# Nanobody variants against a Chloroflexota DUF2917 domain-containing protein

Target, a DUF2917 domain-containing protein from unclassified Chloroflexota (possibly one domain of it): MNLITRTPRIELLLRRNQLLNLENAQPRMAIECKDGVLWVTVSGDNRDHMIFAGQRFNPVKGNKVIVQALKDSNLDIEEN

Starting nanobody binder, numbered sequentially along the chain: QVQLQESGGGLVQAGGSLRLSCAASGRTSRIVAMGWFRQAPGKEREFVAAIVRYAGITKYVDSVKGRFTISRDNSKNTVYLEMNSLKPEDTAVYYCGAFRYFRYSYVRPSDVDYWGQGTQVTVSS

Predicted structure:
């Protein structure tokens, strides 16, 4: 068990269909879906990203990132 | 080590406005949220408002919604609390707090990693 180090972290709850706009995404930022389903779109990337519970997504530096909860979802935003 | 410097407190009549500022200095790279708490005499310190570093995500205690606005100037590592329609029950010492770990669903004074010294806000009837 590692009790010593805590990476800076934001825990959020998004309601179904709620949008989160991350306009200044950091290169070490990670989005982790803890529960629910997230639909992530990144400016300059034609792919849509579906992030299910237990999965992480690392957005590209400097891109605009939009996160939509497809159902009530818990997520963490972490800086490494 | 992070240092927080509050300013902007004072005496104001009910219905008036004040703007609080909190400037962060030192090793601020690990701060993910900043916010305000307040403590009235004989009461416990309570959460007022917070803003998350990246997306301008904000949270307010219900009693201040619609009256207070928190904002952030990322270039200055400074947060502001614009307090409008002030009421005598808003009288308290207001403390700036900084978080390395921020839980939006439940915000407590014990979650704060660094505190300012506080600034007095007094609202007269």
């Amino acid at each position: 068990m590692n009790l010593i180090t805590r990476t800076p972290r934001i825990e959020l709850l998004l309601r179904r269909n709620q949008l989160l706009n991350l306009e200044n995404a950091q290169p070490r930022m990670a989005i982790e879906c803890k529960d629910g389903v997230l639909w992530v779109t990144v400016s300059g990337d034609n792919r849509d990203h579906m992030i299910f519970a237990g999965q992480r997504f690392n957005p590209v530096k400097g891109n605009k990132v939009i996160v939509q909860a497809l159902k009530d979802s818990n997520l963490d935003i972490e800086e490494n | 080590q992070v240092q927080l410097q509050e300013s902007g407190g004072g005496l104001v009549q009910a219905g008036g406005s004040l703007r609080l500022s909190c400037a962060a200095s030192g090793r601020t790279s690990r701060i993910v949220a900043m916010g305000w708490f307040r403590q009235a005499p004989g009461k416990e310190r309570e959460f007022v408002a917070a803003i998350v570093r990246y997306a301008g995500i904000t949270k307010y205690v219900d009693s201040v919604k619609g009256r207070f606005t928190i904002s952030r100037d990322n270039s200055k590592n400074t947060v502001y609390l614009e307090m409008n329609s002030l009421k005598p029950e808003d009288t308290a010492v207001y403390y700036c707090g900084a978080f390395r770990y921020f839980r939006y669903s439940y915000v407590r004074p014990s979650d704060v990693d660094y505190w300012g010294q506080g600034t007095q806000v007094t609202v007269s009837s």

All structures and binding outcomes here are computed predictions, and none is measured.

Round 1. The predicted binding call for Val32Gln/Tyr54Asn, against the starting design as template, is a large loss. In the template, binder Val32 packs against target Pro8 and Ile10, while Tyr54 rests on target Ile10, Gln26, Met29 and Glu79 and hydrogen-bonds to Glu79. The variant has no reliable pose. Polar side chains may suit this largely nonpolar patch poorly, but the two replacements cannot be separated here.

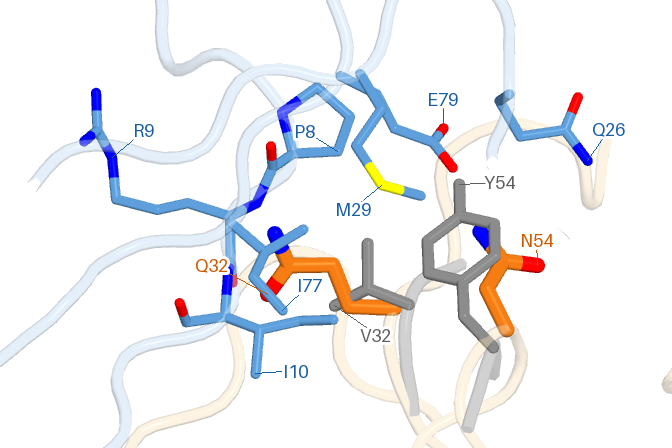
Val32Gln/Tyr54Asn laid onto the template pose near target Pro8, Ile10 and Glu79, with old side chains gray, new ones orange and target residues blue. Each close-up shows one of several predicted models, with close polar atoms joined by dashes; the text follows the consensus of the predictions, so the two can differ.

Round 2. Arg30Trp/Arg53Glu appears, in the model, to impair binding. In the template, binder Arg30 lies against target Pro8 and Arg53 forms a salt bridge with target Glu79. The variant cannot be placed with confidence, though reversing the charge near Glu79 is one plausible cause.

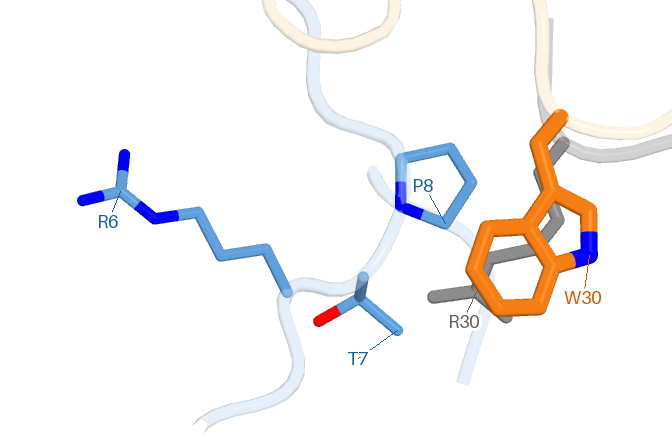
Arg30Trp beside target Arg6, Thr7 and Pro8.

Round 3. With Val52Arg/Tyr54Gly, the binder is predicted to bind far less tightly. Both original residues pack against target Ile10, and the variant yields no dependable pose. A long, charged arginine probably fits badly against isoleucine, while glycine removes the side chain at 54 altogether.

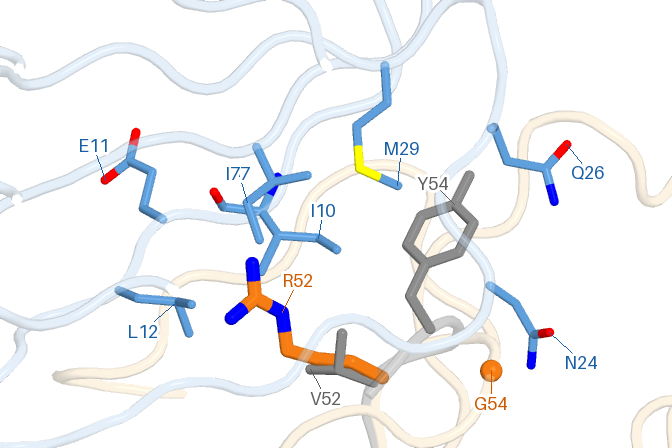
Val52Arg/Tyr54Gly laid onto the template pose near target Ile10, Gln26 and Met29.

Round 4. What Tyr54His/Tyr101Arg does to predicted binding is reduce it. Besides altering position 54, it removes binder Tyr101, which packs against target Arg9 and Glu11 and hydrogen-bonds to Glu11. Arginine here might be repelled by Arg9, but the uncertain pose leaves this untested.

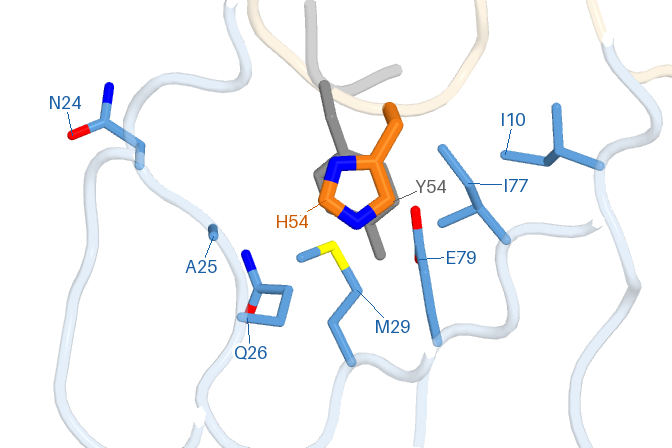
Tyr54His near target Ile10, Gln26, Met29 and Glu79.

Round 5. In the Arg30Ser/Ile57Val variant, modelled recognition of the target is about the same. Binder Ser30 only grazes target Pro8, and Val57 only grazes target Leu12 and Leu20, where the longer originals pack. Those closer contacts seem dispensable in this template, which is retained.

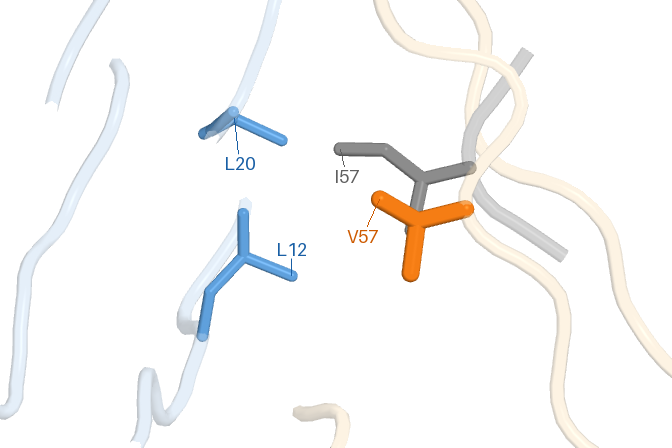
Ile57Val beside target Leu12 and Leu20.

Round 6. The predicted binding outlook for Arg30Asn/Tyr54His is negative. The model settles on no pose, so the fate of the contacts with target Pro8 and around Ile10 is unknown. Histidine at binder position 54 has now featured in two losses, which casts suspicion on it without isolating it.

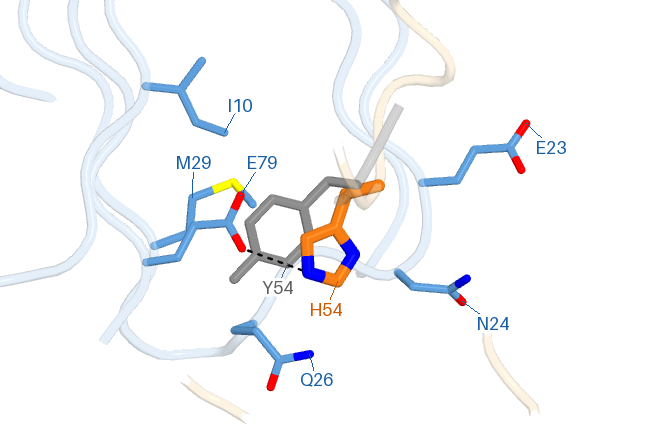
Tyr54His near target Ile10, Glu23, Met29 and Glu79.

Round 7. The computed binding call for Tyr54Gly/Ala55Pro/Ile57Asn/Arg100Ser is a large loss. In the template, binder Ala55 brushes target Leu20 to Leu22, Ile57 packs against Leu12 and Leu20, and the Arg100 backbone bonds to that of Arg9. No reliable pose emerges. Placing glycine next to proline could reshape CDR2, although any of the replacements may contribute.

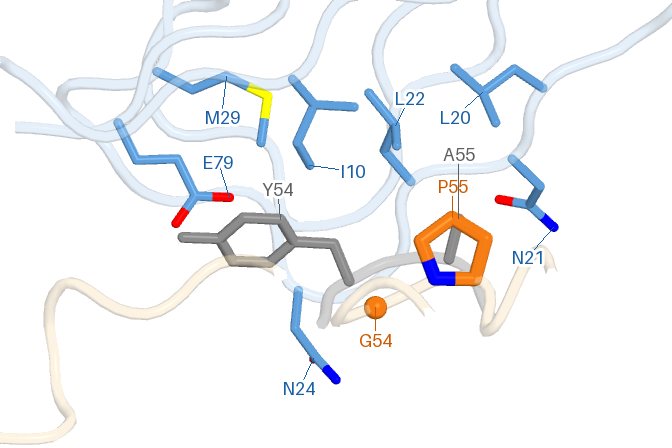
Tyr54Gly/Ala55Pro near target Ile10, Leu20, Asn21 and Leu22.

Round 8. Arg100Gln/Tyr101His appears to improve predicted binding, and the variant becomes the template. Binder Gln100 keeps the backbone hydrogen bond to target Arg9, while His101 reproduces the tyrosine's packing on Arg9 and Glu11 and its hydrogen bond to Glu11. These unchanged contacts do not explain the gain. Removing a positive charge near target Arg6 and Arg9 may help.

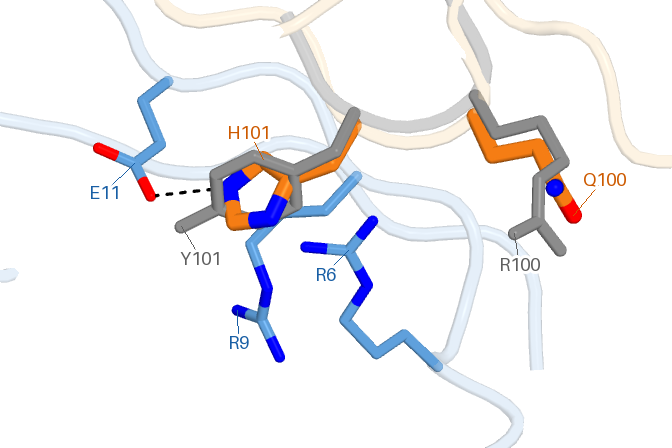
Arg100Gln/Tyr101His beside target Arg6, Arg9 and Glu11.

Round 9. With Ile31Thr/Gly56Asp/Ile57Val/Gln100Ile, the binder is expected to bind more tightly, and all four replacements enter the template. Binder Ile100 adds packing against target Pro8 while keeping the backbone bond to Arg9. Position 31 makes no steady contact before or after, Val57 loosens its hold on the target leucines, and Asp56 sits near the like charge of target Glu23. Binder Tyr54 exchanges its hydrogen bond to Glu79 for a backbone bond with Glu23, and binder Arg72 gains a salt bridge to Glu23. The added nonpolar contact is a plausible contributor, but no replacement is isolated.

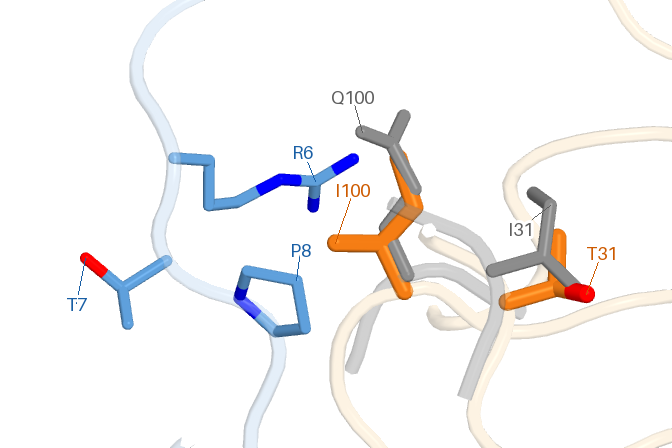
Ile31Thr/Gln100Ile with target Arg6, Thr7 and Pro8.

Round 10. The computed effect of Arg30Glu/Tyr104Leu is to reduce binding. Binder Arg30, which in this template hydrogen-bonds to the target Arg6 backbone and packs against Pro8, gives way to a glutamate that hardly reaches Pro8. Leu104 preserves the backbone bond to target Glu11 and the packing on Leu12, but neighbouring binder Arg103 loses its salt bridge to Glu11. Either lost polar contact could account for the decline.

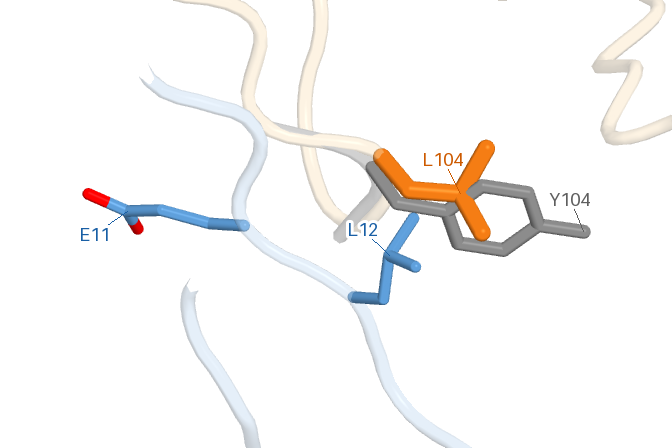
Tyr104Leu beside target Glu11 and Leu12.

Round 11. In the Phe102Glu/Tyr104Lys variant, predicted recognition is far poorer. The original residues pair through their backbones with target Arg9 and Glu11, and Tyr104 covers Leu12. The variant has no trustworthy pose. Exchanging two aromatic rings for charges may destabilize the CDR3 segment that runs alongside this target strand.

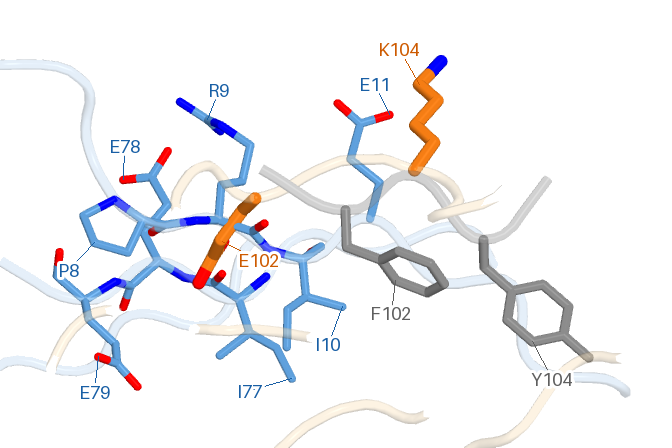
Phe102Glu/Tyr104Lys laid onto the template pose near target Arg9, Ile10 and Glu11.

Round 12. For Ile100Ala, the modelled binding outlook is negative. Binder Ala100 retains the backbone bond to target Arg9 but no longer packs against Pro8. As a single replacement, it suggests that nonpolar contact with the proline ring matters, and supports a role for Ile100 in round 9.

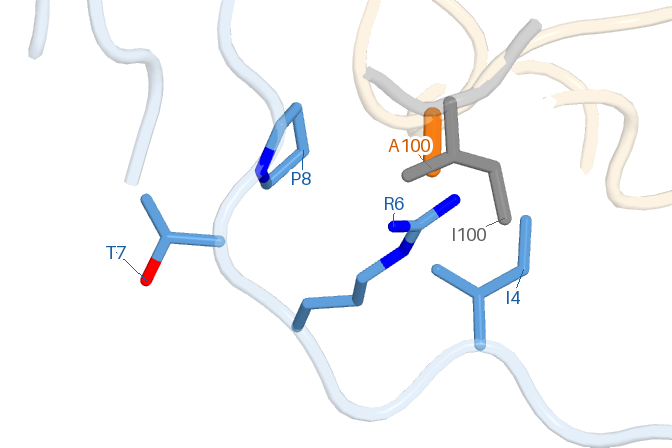
Ile100Ala near target Arg6, Thr7 and Pro8.

Round 13. The predicted binding call for Ala55Gly/Ile100Val/His101Leu/Asp113Asn is a large loss. Binder Val100 still packs against target Pro8, and position 55 stays in marginal contact. Leu101 cannot hydrogen-bond to target Glu11, and Asn113 gives up the aspartate's salt bridge to target Arg6. Binder Arg72 also loses its bridge to Glu23, and Arg103 approaches the like charge of Arg9. Restored hydrogen bonding from Tyr54 to Glu79 and relief of the Asp56 repulsion apparently do not compensate.

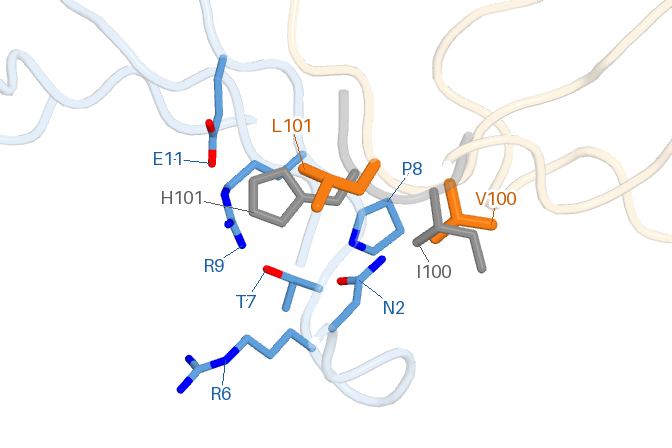
Ile100Val/His101Leu near target Pro8, Arg9 and Glu11.

Round 14. His101Leu alone appears to have essentially no effect on predicted binding, and the template keeps histidine. Leucine packs against target Arg9 and Glu11 without the hydrogen bond. Binder Arg103 again nears Arg9, while Asp56 is no longer close to Glu23. The hydrogen bond seems dispensable, so the loss in round 13 probably requires the other replacements.

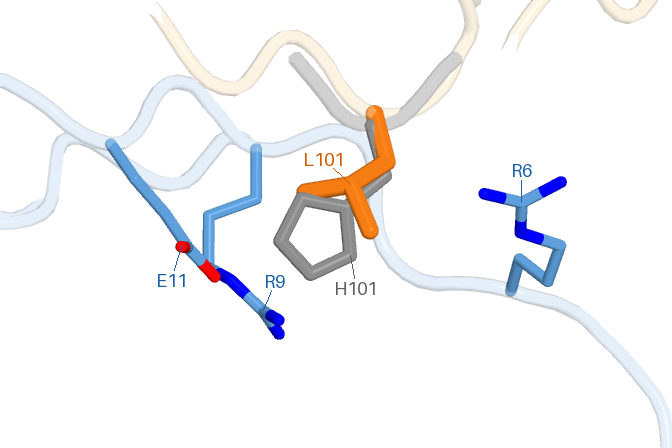
His101Leu beside target Arg6, Arg9 and Glu11.

Round 15. With Asp56Glu/Ile100Tyr/Tyr104Phe/Asp113Asn, the binder is computed to bind less tightly. Binder Glu56 remains near target Glu23, Phe104 keeps the tyrosine's contacts, and Tyr54 regains its bond to Glu79. Tyr100, however, fails to pack against target Pro8, and Asn113 again forfeits the salt bridge to Arg6. These two losses are the likeliest causes, and the first suggests that shape matters more than bulk at position 100.

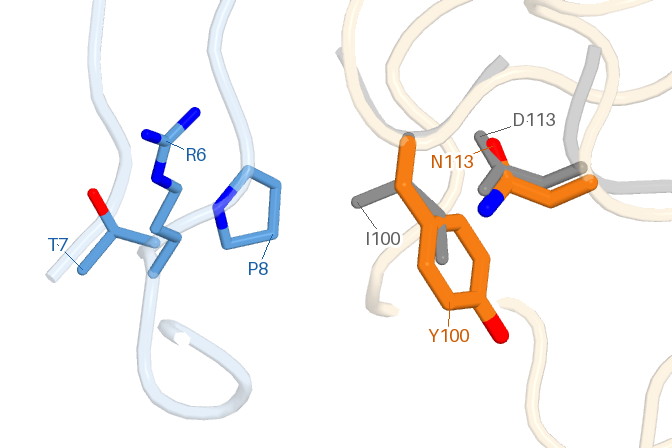
Ile100Tyr/Asp113Asn near target Arg6, Thr7 and Pro8.

Round 16. What Tyr54Asn does to predicted binding is improve it, and this variant becomes the template. Binder Asn54 gives up the ring's packing on target Ile10, Met29 and Ile77, keeps the backbone bond to Glu23, and hydrogen-bonds to Glu79. Binder Asp56, no longer close to Glu23, now packs against target Asn21 and hydrogen-bonds to its backbone. The smaller side chain may let CDR2 settle along this strand. The loss in round 1 may therefore reflect Val32Gln, or the earlier template's lack of Asp56.

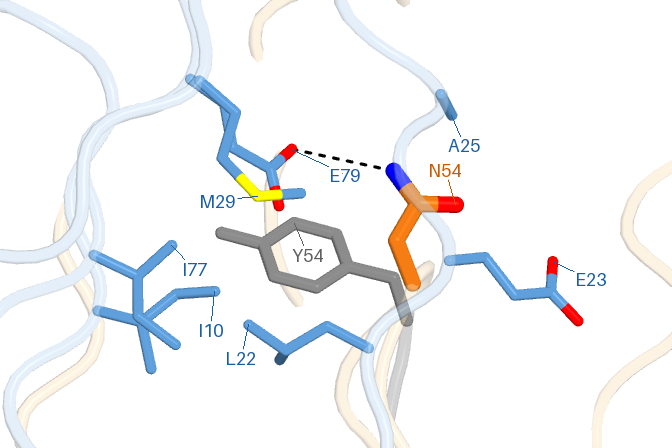
Tyr54Asn near target Ile10, Glu23, Met29 and Glu79.

Round 17. In the Asn54Asp variant, computed recognition is poorer. The backbone bond to target Glu23 persists, but the hydrogen bond to Glu79 is replaced by a close approach of two negative charges. Because the side chains are nearly identical in shape, repulsion is the probable cause, even though binder Arg53 gains a salt bridge to Glu79.

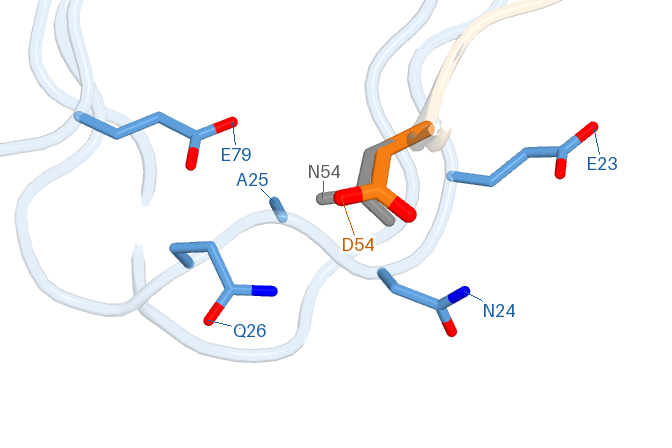
Asn54Asp near target Glu23, Gln26 and Glu79.

Round 18. The predicted binding outlook for Ser29Asn/Ser105Met is neutral, so the template stands. Binder position 29 loses a glancing contact with target Gln26, while Met105 packs against target Leu13, which serine only brushes. The extra packing brings no evident net benefit.

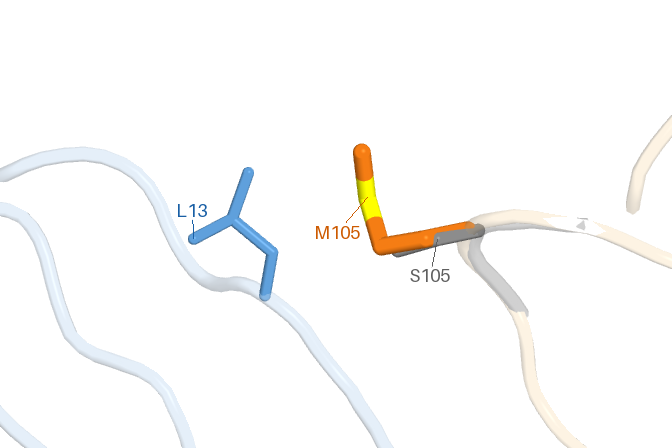
Ser105Met beside target Leu13.

The best design is that of round 16. It carries Ile31Thr/Tyr54Asn/Gly56Asp/Ile57Val/Arg100Ile/Tyr101His, has a confidently modelled interface, and is predicted to bind far better than the starting nanobody.

Final sequence: QVQLQESGGGLVQAGGSLRLSCAASGRTSRTVAMGWFRQAPGKEREFVAAIVRNADVTKYVDSVKGRFTISRDNSKNTVYLEMNSLKPEDTAVYYCGAFIHFRYSYVRPSDVDYWGQGTQVTVSS

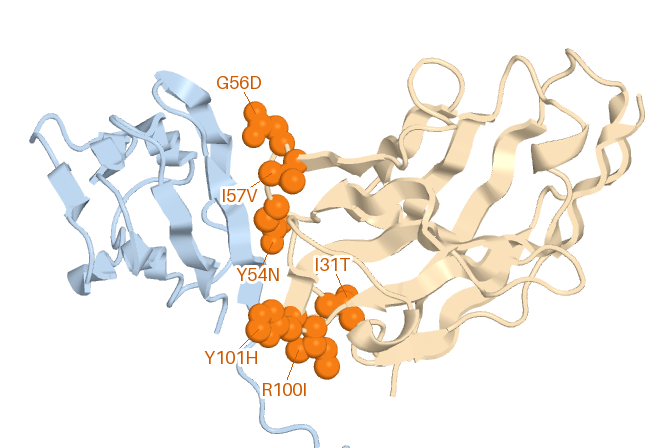
The final complex, with the target pale blue, the binder pale orange and side chains that differ from the start as orange spheres.

The predictions favor a binder whose CDR3 positions 100, 102 and 104 pair through the backbone with target Arg9 and Glu11. Position 100 does best with a branched nonpolar side chain that reaches target Pro8, while 101 accepts histidine or leucine. Aromatic residues at 102 and 104, and valines at 32 and 52 against target Ile10, are worth keeping, although their replacements were tested only in combination. The same caveat applies to binder Arg30 and Asp113, which engage target Arg6, and to Arg103, which bridges to Glu11.

In CDR2, the predictions favor a small, neutral hydrogen-bonding side chain at 54 facing target Glu79, together with Asp56 against target Asn21 and a modest nonpolar residue at 57 against target Leu12. They disfavor a negative charge at 54 and alanine at 100. Less certainly, they also disfavor glycine or histidine at 54, tyrosine at 100, polar or charged side chains at 32 and 52, and charges at 102 and 104.